This site on a CRISPR-associated protein asks an antibody to handle charge and grease together. Acidic side chains and a few lysines surround patches of hydrophobic surface, and a β-strand offers backbone groups for hydrogen bonding. Every structure and binding effect described here is a computational prediction, with no experimental measurement behind it.

Target sequence: MNRMILIFSHILTDIQIQDAKANLGVDEFIYLPKDLQEKWSLIPPDEKDITSITGEIKEWLEEVATRKDYILVQGDYGATYALVNFCRSRGFKAIYSTTSRRAREVKGEDGKIEITRVFEHVRYRDYY

Starting antibody Fv: VH: QVHLQQSGAELLRPGTSVKMSCKASGYSFTLHDIGWTKQRPGHGLEWIGDITPFRGRANYNEKFKGKATLTADKSSSTAYMQFSSLTSEDSAIYYCARDPITVITADTNSYWGQGTSVTVSS VL: DIILTQDELSNPVTSGESVSISCRSSKSYDPGNGKYLLNWFLQRPGQSPQLLIYLASKRASGVSDRFSGSGSGTDFTLEISRVKAEDVGVYYCQQEYGTLYTFGGGTKLEIK

This is the structural model for those sequences.
């Protein structure tokens, strides 16, 4: 039975959960603690140096992650790059969710059908 | 077995402070946040704040900022809440609870302590 | 500054009937994928609260399938089918918004 540790800005969708269970054998999903989750989700675009944020998340991974775990890493490009490199250096399995763009019919609050664009999960892919 | 054991009832005078505890067992203390909730007699639940034990960081309901102080001790798996400048309006039962969403499994649940009764009287 | 409003049930419920409990939020919060951070709790007389539903619709471990949650946007509902004596108590919704939580005012369920 495998775990997935989520360095991720959102709660997983049902499709993402089902794929992790069916194809990766995951039965435990571990989100960031609330304060780290907020920092990952809201990395300031005007901040030049984010090493304090990425450093805190690396320390958390050192405490809780094992080499058997899948580490989902998606967010700010620079922070993702830093965390993926860290995962490589520790032998952690860094992955991401791939998506495809789809058109959806959505009923608005006024009852009208609207067409919107959504990104739907396709699969988990390794960072090489 | 996940368990949250809270400290015993307190009878206090106005203007004093109190520090109550919530000892966790049966799970990895650093993986889950601990929330604190106030319930006055005959009233509903009111969220005070929560704490992330990993780094000891807390989030507060604005109403309780400066009033409540949340801390955690990883070595004893214990969360604490301190209230300052007590008034009769602080007379309530105070609960600690483990957040259900940080770790999701087939056994996902929230676990609550038994409550600490605080009575403030002159 | 989110306010959760729960309506009172107008009458005690007959054992074996179904009941719906509403929770309305003053502000919609979708964390980006339709997964609403809304929980339902039951507090039985003299007891600590017990989680029933998390993420608006998922049952907590050990909770009977007589309980189901639904809703989106600002409107959420807890359905209780075949109400039993052990369901008596106060039902609270709770919403997370950012790092802050808010409880609804509670809905008391009584059986006649």
């Amino acid at each position: 039975m495998n775990r997935m540790i989520l360095i991720f800005s959102h709660i997983l969708t049902d499709i993402q959960i089902q794929d992790a269970k069916a194809n990766l054998g995951v039965d435990e999903f571990i989100y960031l603690p609330k304060d780290l989750q907020e920092k990952w989700s809201l990395i300031p675009p005007d901040e030049k140096d984010i090493t304090s944020i990425t450093g805190e998340i690396k320390e958390w991974l050192e405490e809780v992650a094992t080499r058997k775990d899948y580490i989902l890493v998606q967010g700010d490009y620079g922070a993702t790059y830093a965390l993926v490199n860290f995962c490589r250096s520790r032998g952690f399995k860094a992955i991401y969710s791939t998506t495809s763009r789809r058109a959806r019919e959505v009923k608005g609050e006024d009852g009208k059908i609207e067409i919107t664009r959504v990104f739907e999960h396709v699969r988990y892919r390794d960072y090489y | 077995q996940v368990h949250l054991q809270q400290s015993g009832a307190e009878l206090l005078r106005p203007g004093t402070s109190v520090k109550m505890s919530c000892k966790a067992s049966g799970y990895s203390f650093t993986l889950h946040d601990i929330g604190w909730t106030k319930q006055r007699p005959g009233h509903g639940l009111e969220w005070i704040g929560d704490i992330t034990p990993f780094r000891g960081r807390a989030n507060y309901n604005e109403k309780f900022k400066g009033k409540a102080t949340l801390t955690a001790d990883k070595s004893s798996s214990t969360a604490y809440m301190q209230f300052s400048s007590l008034t009769s309006e602080d007379s309530a039962i105070y609960y600690c609870a483990r957040d259900p969403i940080t770790v999701i499994t087939a056994d996902t649940n929230s676990y609550w302590g038994q409550g600490t009764s605080v009575t403030v009287s002159s | 500054d989110i306010i959760l409003t729960q309506d009172e049930l107008s009458n005690p419920v007959t054992s074996g009937e179904s009941v719906s409990i509403s929770c309305r939020s003053s502000k919609s919060y979708d964390p980006g994928n339709g997964k609403y951070l809304l929980n339902w709790f039951l507090q039985r007389p003299g007891q600590s609260p017990q989680l029933l539903i998390y993420l608006a619709s998922k049952r907590a471990s050990g909770v009977s399938d007589r309980f189901s949650g639904s809703g989106s946007g600002t409107d959420f509902t807890l359905e209780i089918s075949r109400v039993k004596a052990e369901d008596v108590g106060v039902y609270y919704c709770q919403q997370e918004y950012g790092t802050l939580y808010t409880f609804g005012g509670g809905t008391k369920l009584e059986i006649k």

Residues are numbered sequentially along each chain, without an antibody numbering scheme. H: marks the heavy chain, L: marks the light chain, and unprefixed residues belong to the target. Each mutant is made from, and compared with, the best design so far, called the incumbent.

At the start, the heavy chain meets the helix bearing W60, pairs CDR-H3 with the backbone at F29 and Y31, and joins the light chain around K34. The light chain also covers I11 and D14.

## The hydroxyl at L:101

What does L:Y101F do in CDR-L3?

Predicted binding is essentially unchanged. Phenylalanine packs against K34 just as tyrosine does, suggesting that the hydroxyl adds little. The starting design remains the incumbent.

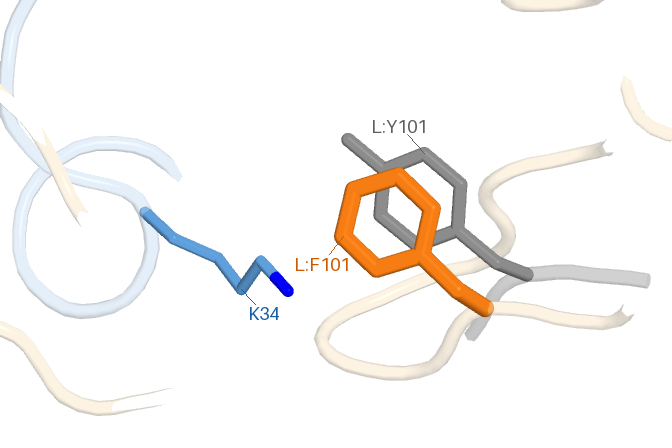
L:Y101F beside K34, with the old side chain in gray, the new one in orange and the target in blue. Only one of the repeated predictions is pictured each time, with dashes for its possible hydrogen bonds; the description keeps to bonds found in a majority of the models.

## Ring size at L:101

How does the larger ring of L:Y101W fare?

The modelled interface holds level, and the substitution is not kept. Tryptophan also rests against K34, so there appears to be room for extra bulk but no reward for it.

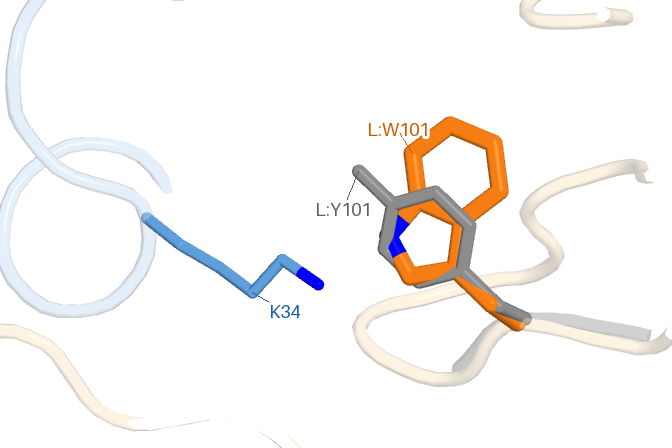
L:Y101W beside K34.

## Charge at H:52

What follows from H:T52K in CDR-H2?

It brings a large predicted loss and is discarded. H:T52 packs against P33 and D35 and hydrogen-bonds to D35, whereas the mutant cannot be placed reliably on the target. Lysine might seem a natural partner for an aspartate, but it is probably too long for this spot, and it brings positive charge near K34.

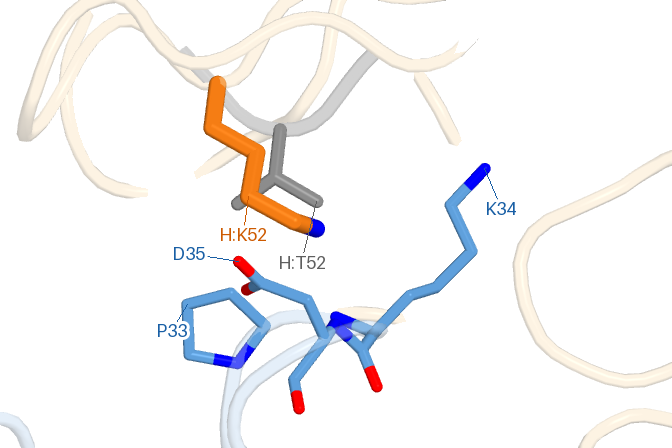
H:T52K with P33, K34 and D35.

## Charge at H:31

How does CDR-H1 respond to H:L31E?

The modelled interaction gets much weaker, so leucine stays. H:L31 lies against W60 and V64, and with glutamate no dependable binding arrangement emerges. A likely cause is the cost of stripping water from a carboxylate to press it onto a hydrophobic patch.

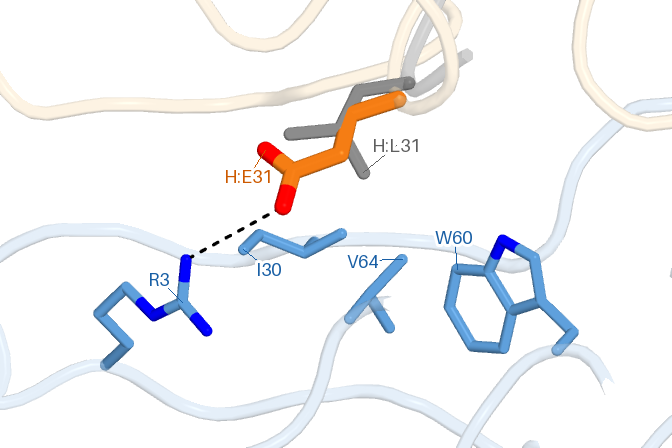
H:L31E with R3, I30, W60 and V64.

## Aromatics in the heavy chain

What comes of H:D50W + H:R57W + H:A106Y?

Predicted binding is reduced, and the set is dropped. H:W50 still packs on K34 but cannot make the aspartate's salt bridge. H:W57 keeps contact with D35 while removing a positive charge near K39, and H:Y106 only grazes K21 and D27.

K34 gains salt bridges to H:D99 and L:E96 and packing from H:D33, but loses its contacts with L:T99, and H:T52 stops packing on D35. Bulk may be disturbing the arrangement around the lysine, though no single substitution can be blamed.

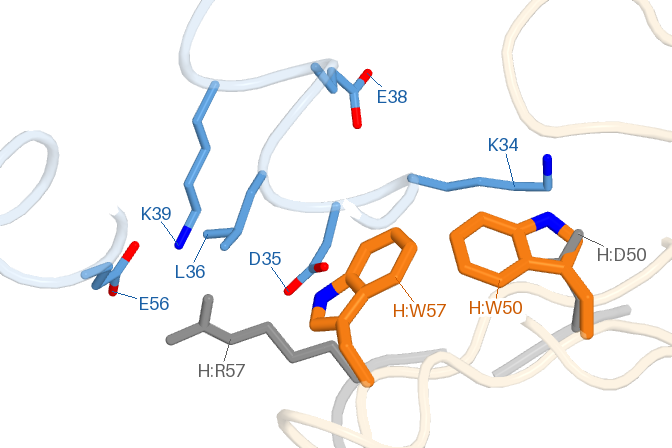
H:R57W and H:D50W with K34, D35, L36, E38, K39 and E56.

## Substitutions across both chains

Where does H:N59W + L:L55V + L:Y101M lead?

The prediction is about even, and the incumbent stands. In CDR-H2, H:W59 packs on K34 and D35, where asparagine only brushes K34. Meanwhile, L:V55 loses the leucine's contact with I11, and L:M101 hardly reaches K34. Packing also lapses between H:T52 and D35 and between L:K35 and T13, so gains and losses may cancel.

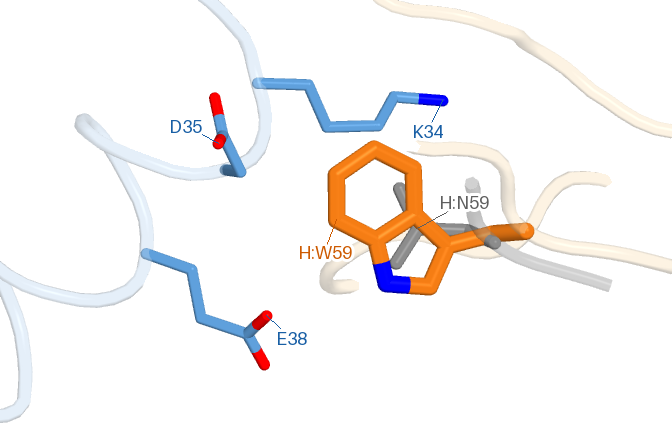
H:N59W with K34, D35 and E38.

## Side-chain size at H:103

What is the effect of H:V103Y in CDR-H3?

The modelled interface deteriorates, and valine is retained. H:V103 packs on E28 and I30, but tyrosine lies against I11, Y31 and Q37 instead. The flanking backbone hydrogen bonds, H:T102 to Y31 and H:I104 to F29, disappear, as does the packing of H:D50 on K34. The ring seems to displace the loop from its strand pairing.

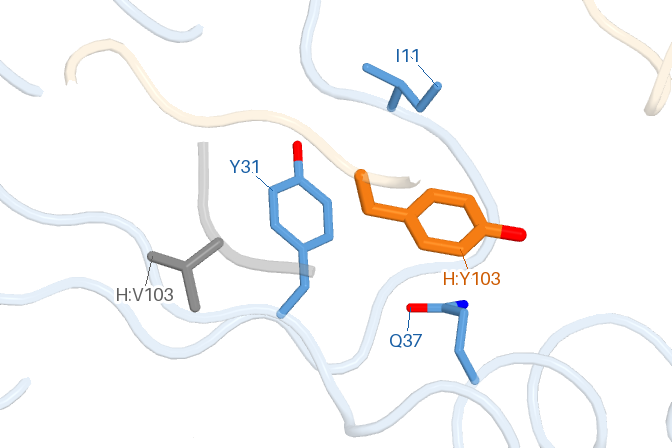
H:V103Y with I11, Y31 and Q37, the old binder overlaid on the new pose.

## Polarity at L:55

What does L:L55H do in CDR-L2?

It leaves predicted binding about where it is and is not adopted. Histidine packs on I11 as leucine does, and H:T102 picks up packing on Y31. This position apparently tolerates a more polar side chain.

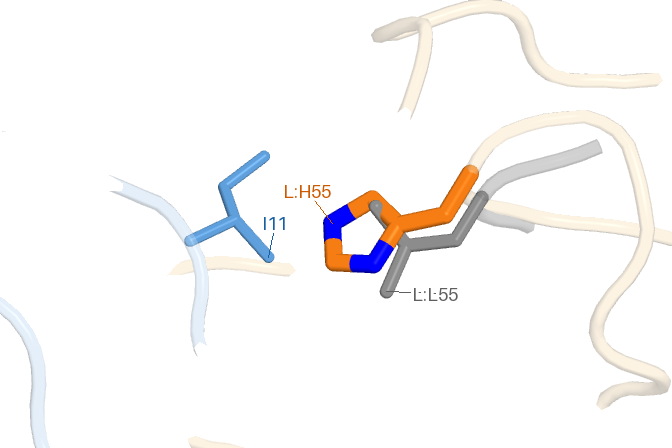
L:L55H beside I11.

## Side chains and loop backbones

How does H:L31V + H:I101G + L:Y101P turn out?

The result is a large predicted loss, with no trustworthy model of the complex, and the set is rejected. Leucine's packing on W60 and V64, isoleucine's faint contact with I11 and Y31, and tyrosine's packing on K34 are all at stake. Valine has less reach, glycine may loosen CDR-H3 and proline may distort CDR-L3, but these effects cannot be separated.

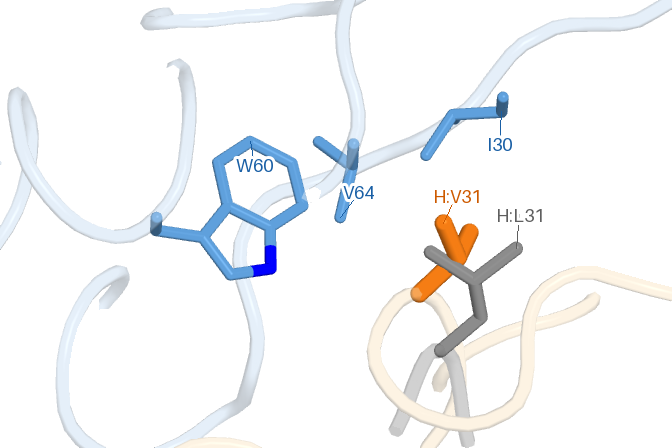
H:L31V with I30, W60 and V64.

## The methyl group at H:52

What happens with H:T52S?

Predicted binding is improved, and this mutant becomes the incumbent. Serine gives up the threonine's packing and its hydrogen bond to D35, only skimming P33, while H:N59 now hydrogen-bonds to D35. Taken with the lysine result, this suggests a cramped position where a smaller residue lets the loop settle.

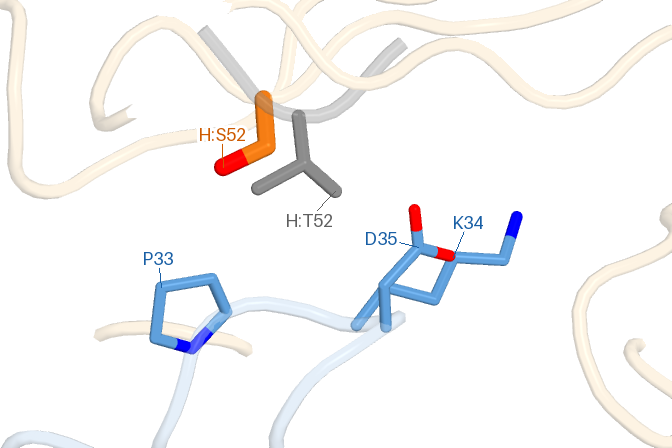
H:T52S with P33, K34 and D35.

## Polarity at H:101

What does H:I101T change in CDR-H3?

It makes no appreciable predicted difference and is set aside. Both residues make only glancing contact with Y31. The H:N59 hydrogen bond to D35 disappears without evident cost, so that bond alone is unlikely to explain the benefit of H:S52.

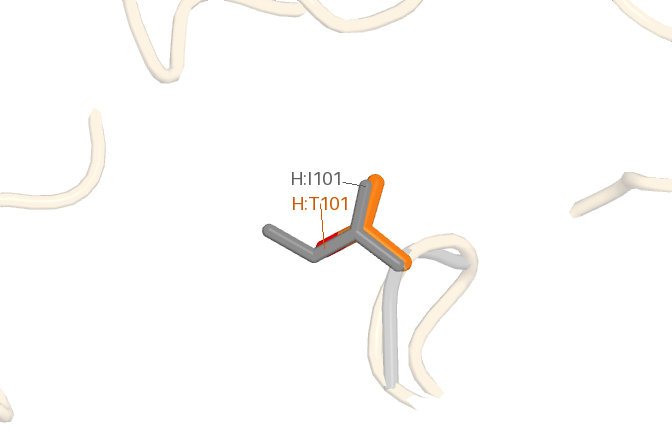
H:I101T, with no target residue close enough to be drawn.

## An amide at H:102

How does H:T102Q fare in the strand-pairing part of CDR-H3?

The modelled interaction gets stronger, making this the new incumbent. Glutamine preserves the backbone hydrogen bond with Y31, and H:T30, over in CDR-H1, gains packing on E63. A subtle shift in fit is possible, but the local contacts do not explain the gain.

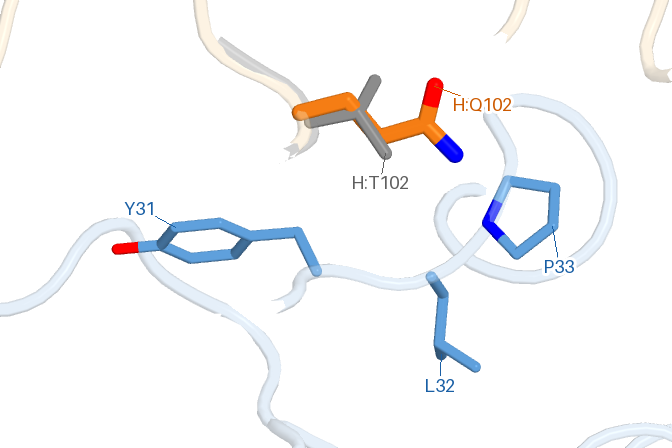
H:T102Q with Y31, L32 and P33.

## H:101 beside glutamine

What does H:I101T do now that H:Q102 is its neighbor?

Predicted binding is again unchanged, and the incumbent stays. Threonine, like isoleucine, scarcely meets Y31, which fits a side chain with little role at the interface.

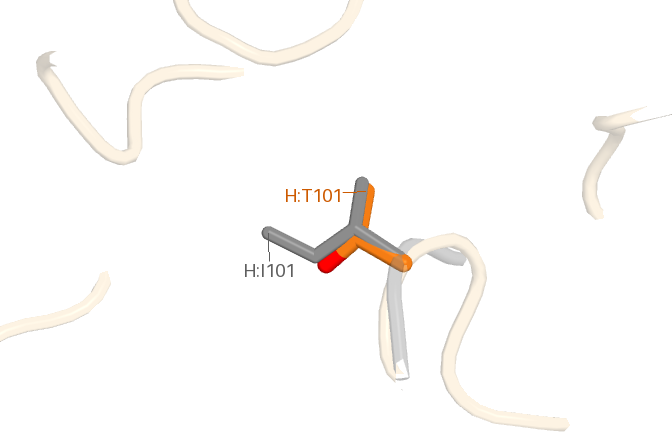
H:I101T, with no target residue near enough to show.

## Hydroxyls in CDR-H3 and CDR-L3

What comes of H:I101T + H:T105S + L:Y101T?

The modelled interface improves, and the whole set is carried forward. H:T101 remains marginal to Y31, and H:S105 keeps the threonine's packing on E28. L:T101 replaces ring packing with a hydrogen bond to K34. Elsewhere, H:Q102 gains packing on L32, and L:T99 loses its backbone hydrogen bond to K34.

A short hydroxyl side chain plausibly suits the lysine's ammonium group, and H:I101T alone is neutral. Still, neither of the other substitutions is tested alone, so the credit belongs to the combination.

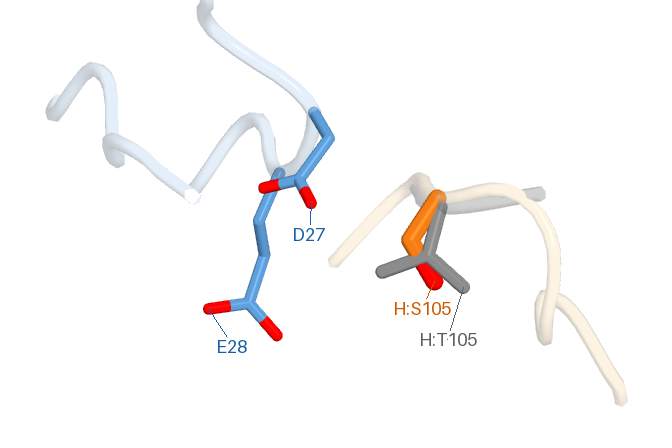
H:T105S with D27 and E28.

## Amides in place of charges

What follows from H:T101I + L:K35Q + L:E96Q?

There is neither a predicted gain nor a loss to speak of, so the incumbent is retained. H:I101 still only brushes Y31. In CDR-L1, L:Q35 keeps packing on I11 and trades the salt bridge with D14 for a hydrogen bond to the L12 backbone. L:Q96 packs on K34 instead of forming a salt bridge, and L:T99 also gains packing there. The new contacts may offset the lost charge pairs.

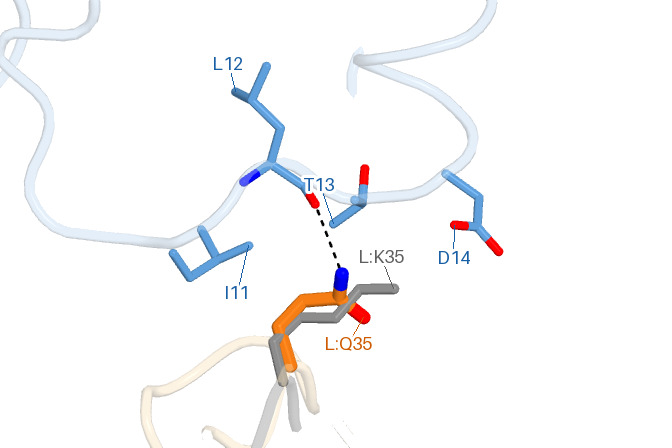
L:K35Q with I11, L12, T13 and D14.

## The resulting design

The best design overall carries H:T52S + H:I101T + H:T102Q + H:T105S + L:Y101T. It shows a large predicted gain over the start, and its interface is modelled with confidence.

Final antibody Fv: VH: QVHLQQSGAELLRPGTSVKMSCKASGYSFTLHDIGWTKQRPGHGLEWIGDISPFRGRANYNEKFKGKATLTADKSSSTAYMQFSSLTSEDSAIYYCARDPTQVISADTNSYWGQGTSVTVSS VL: DIILTQDELSNPVTSGESVSISCRSSKSYDPGNGKYLLNWFLQRPGQSPQLLIYLASKRASGVSDRFSGSGSGTDFTLEISRVKAEDVGVYYCQQEYGTLTTFGGGTKLEIK

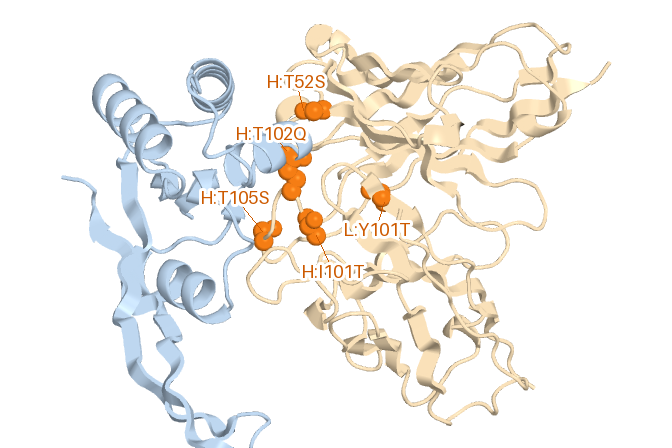
The whole final complex, with the target in pale blue, the binder in pale orange and side chains that differ from the start as orange spheres.

## What the target wants

The predictions favor hydrophobic cover for the W60 patch, supplied by H:L31 and the unvaried H:F54. They also favor intact backbone pairing of H:Q102 with Y31 and H:I104 with F29, with a compact valine at H:103. H:52 does best with a small serine, while H:101 accepts isoleucine or threonine.

Around K34, the favored design offers carboxylates at H:D50 and L:E96, a hydroxyl at L:T101 and a backbone hydrogen bond from H:D33. H:R55, H:R57 and H:K74 meet the acidic E59, E56 and E63. The light chain covers I11 and pairs L:K35 and L:K58 with D14, although the charges at L:35 and L:96 appear jointly replaceable by amides.

The predictions argue against an acid at H:31, lysine at H:52 and tyrosine at H:103. They also disfavor the heavy-chain aromatic set that includes H:D50W, and the set that combines H:L31V with glycine at H:101 and proline at L:101. Across these mutants, preserving loop geometry and using modest polar side chains serves better than adding aromatic bulk.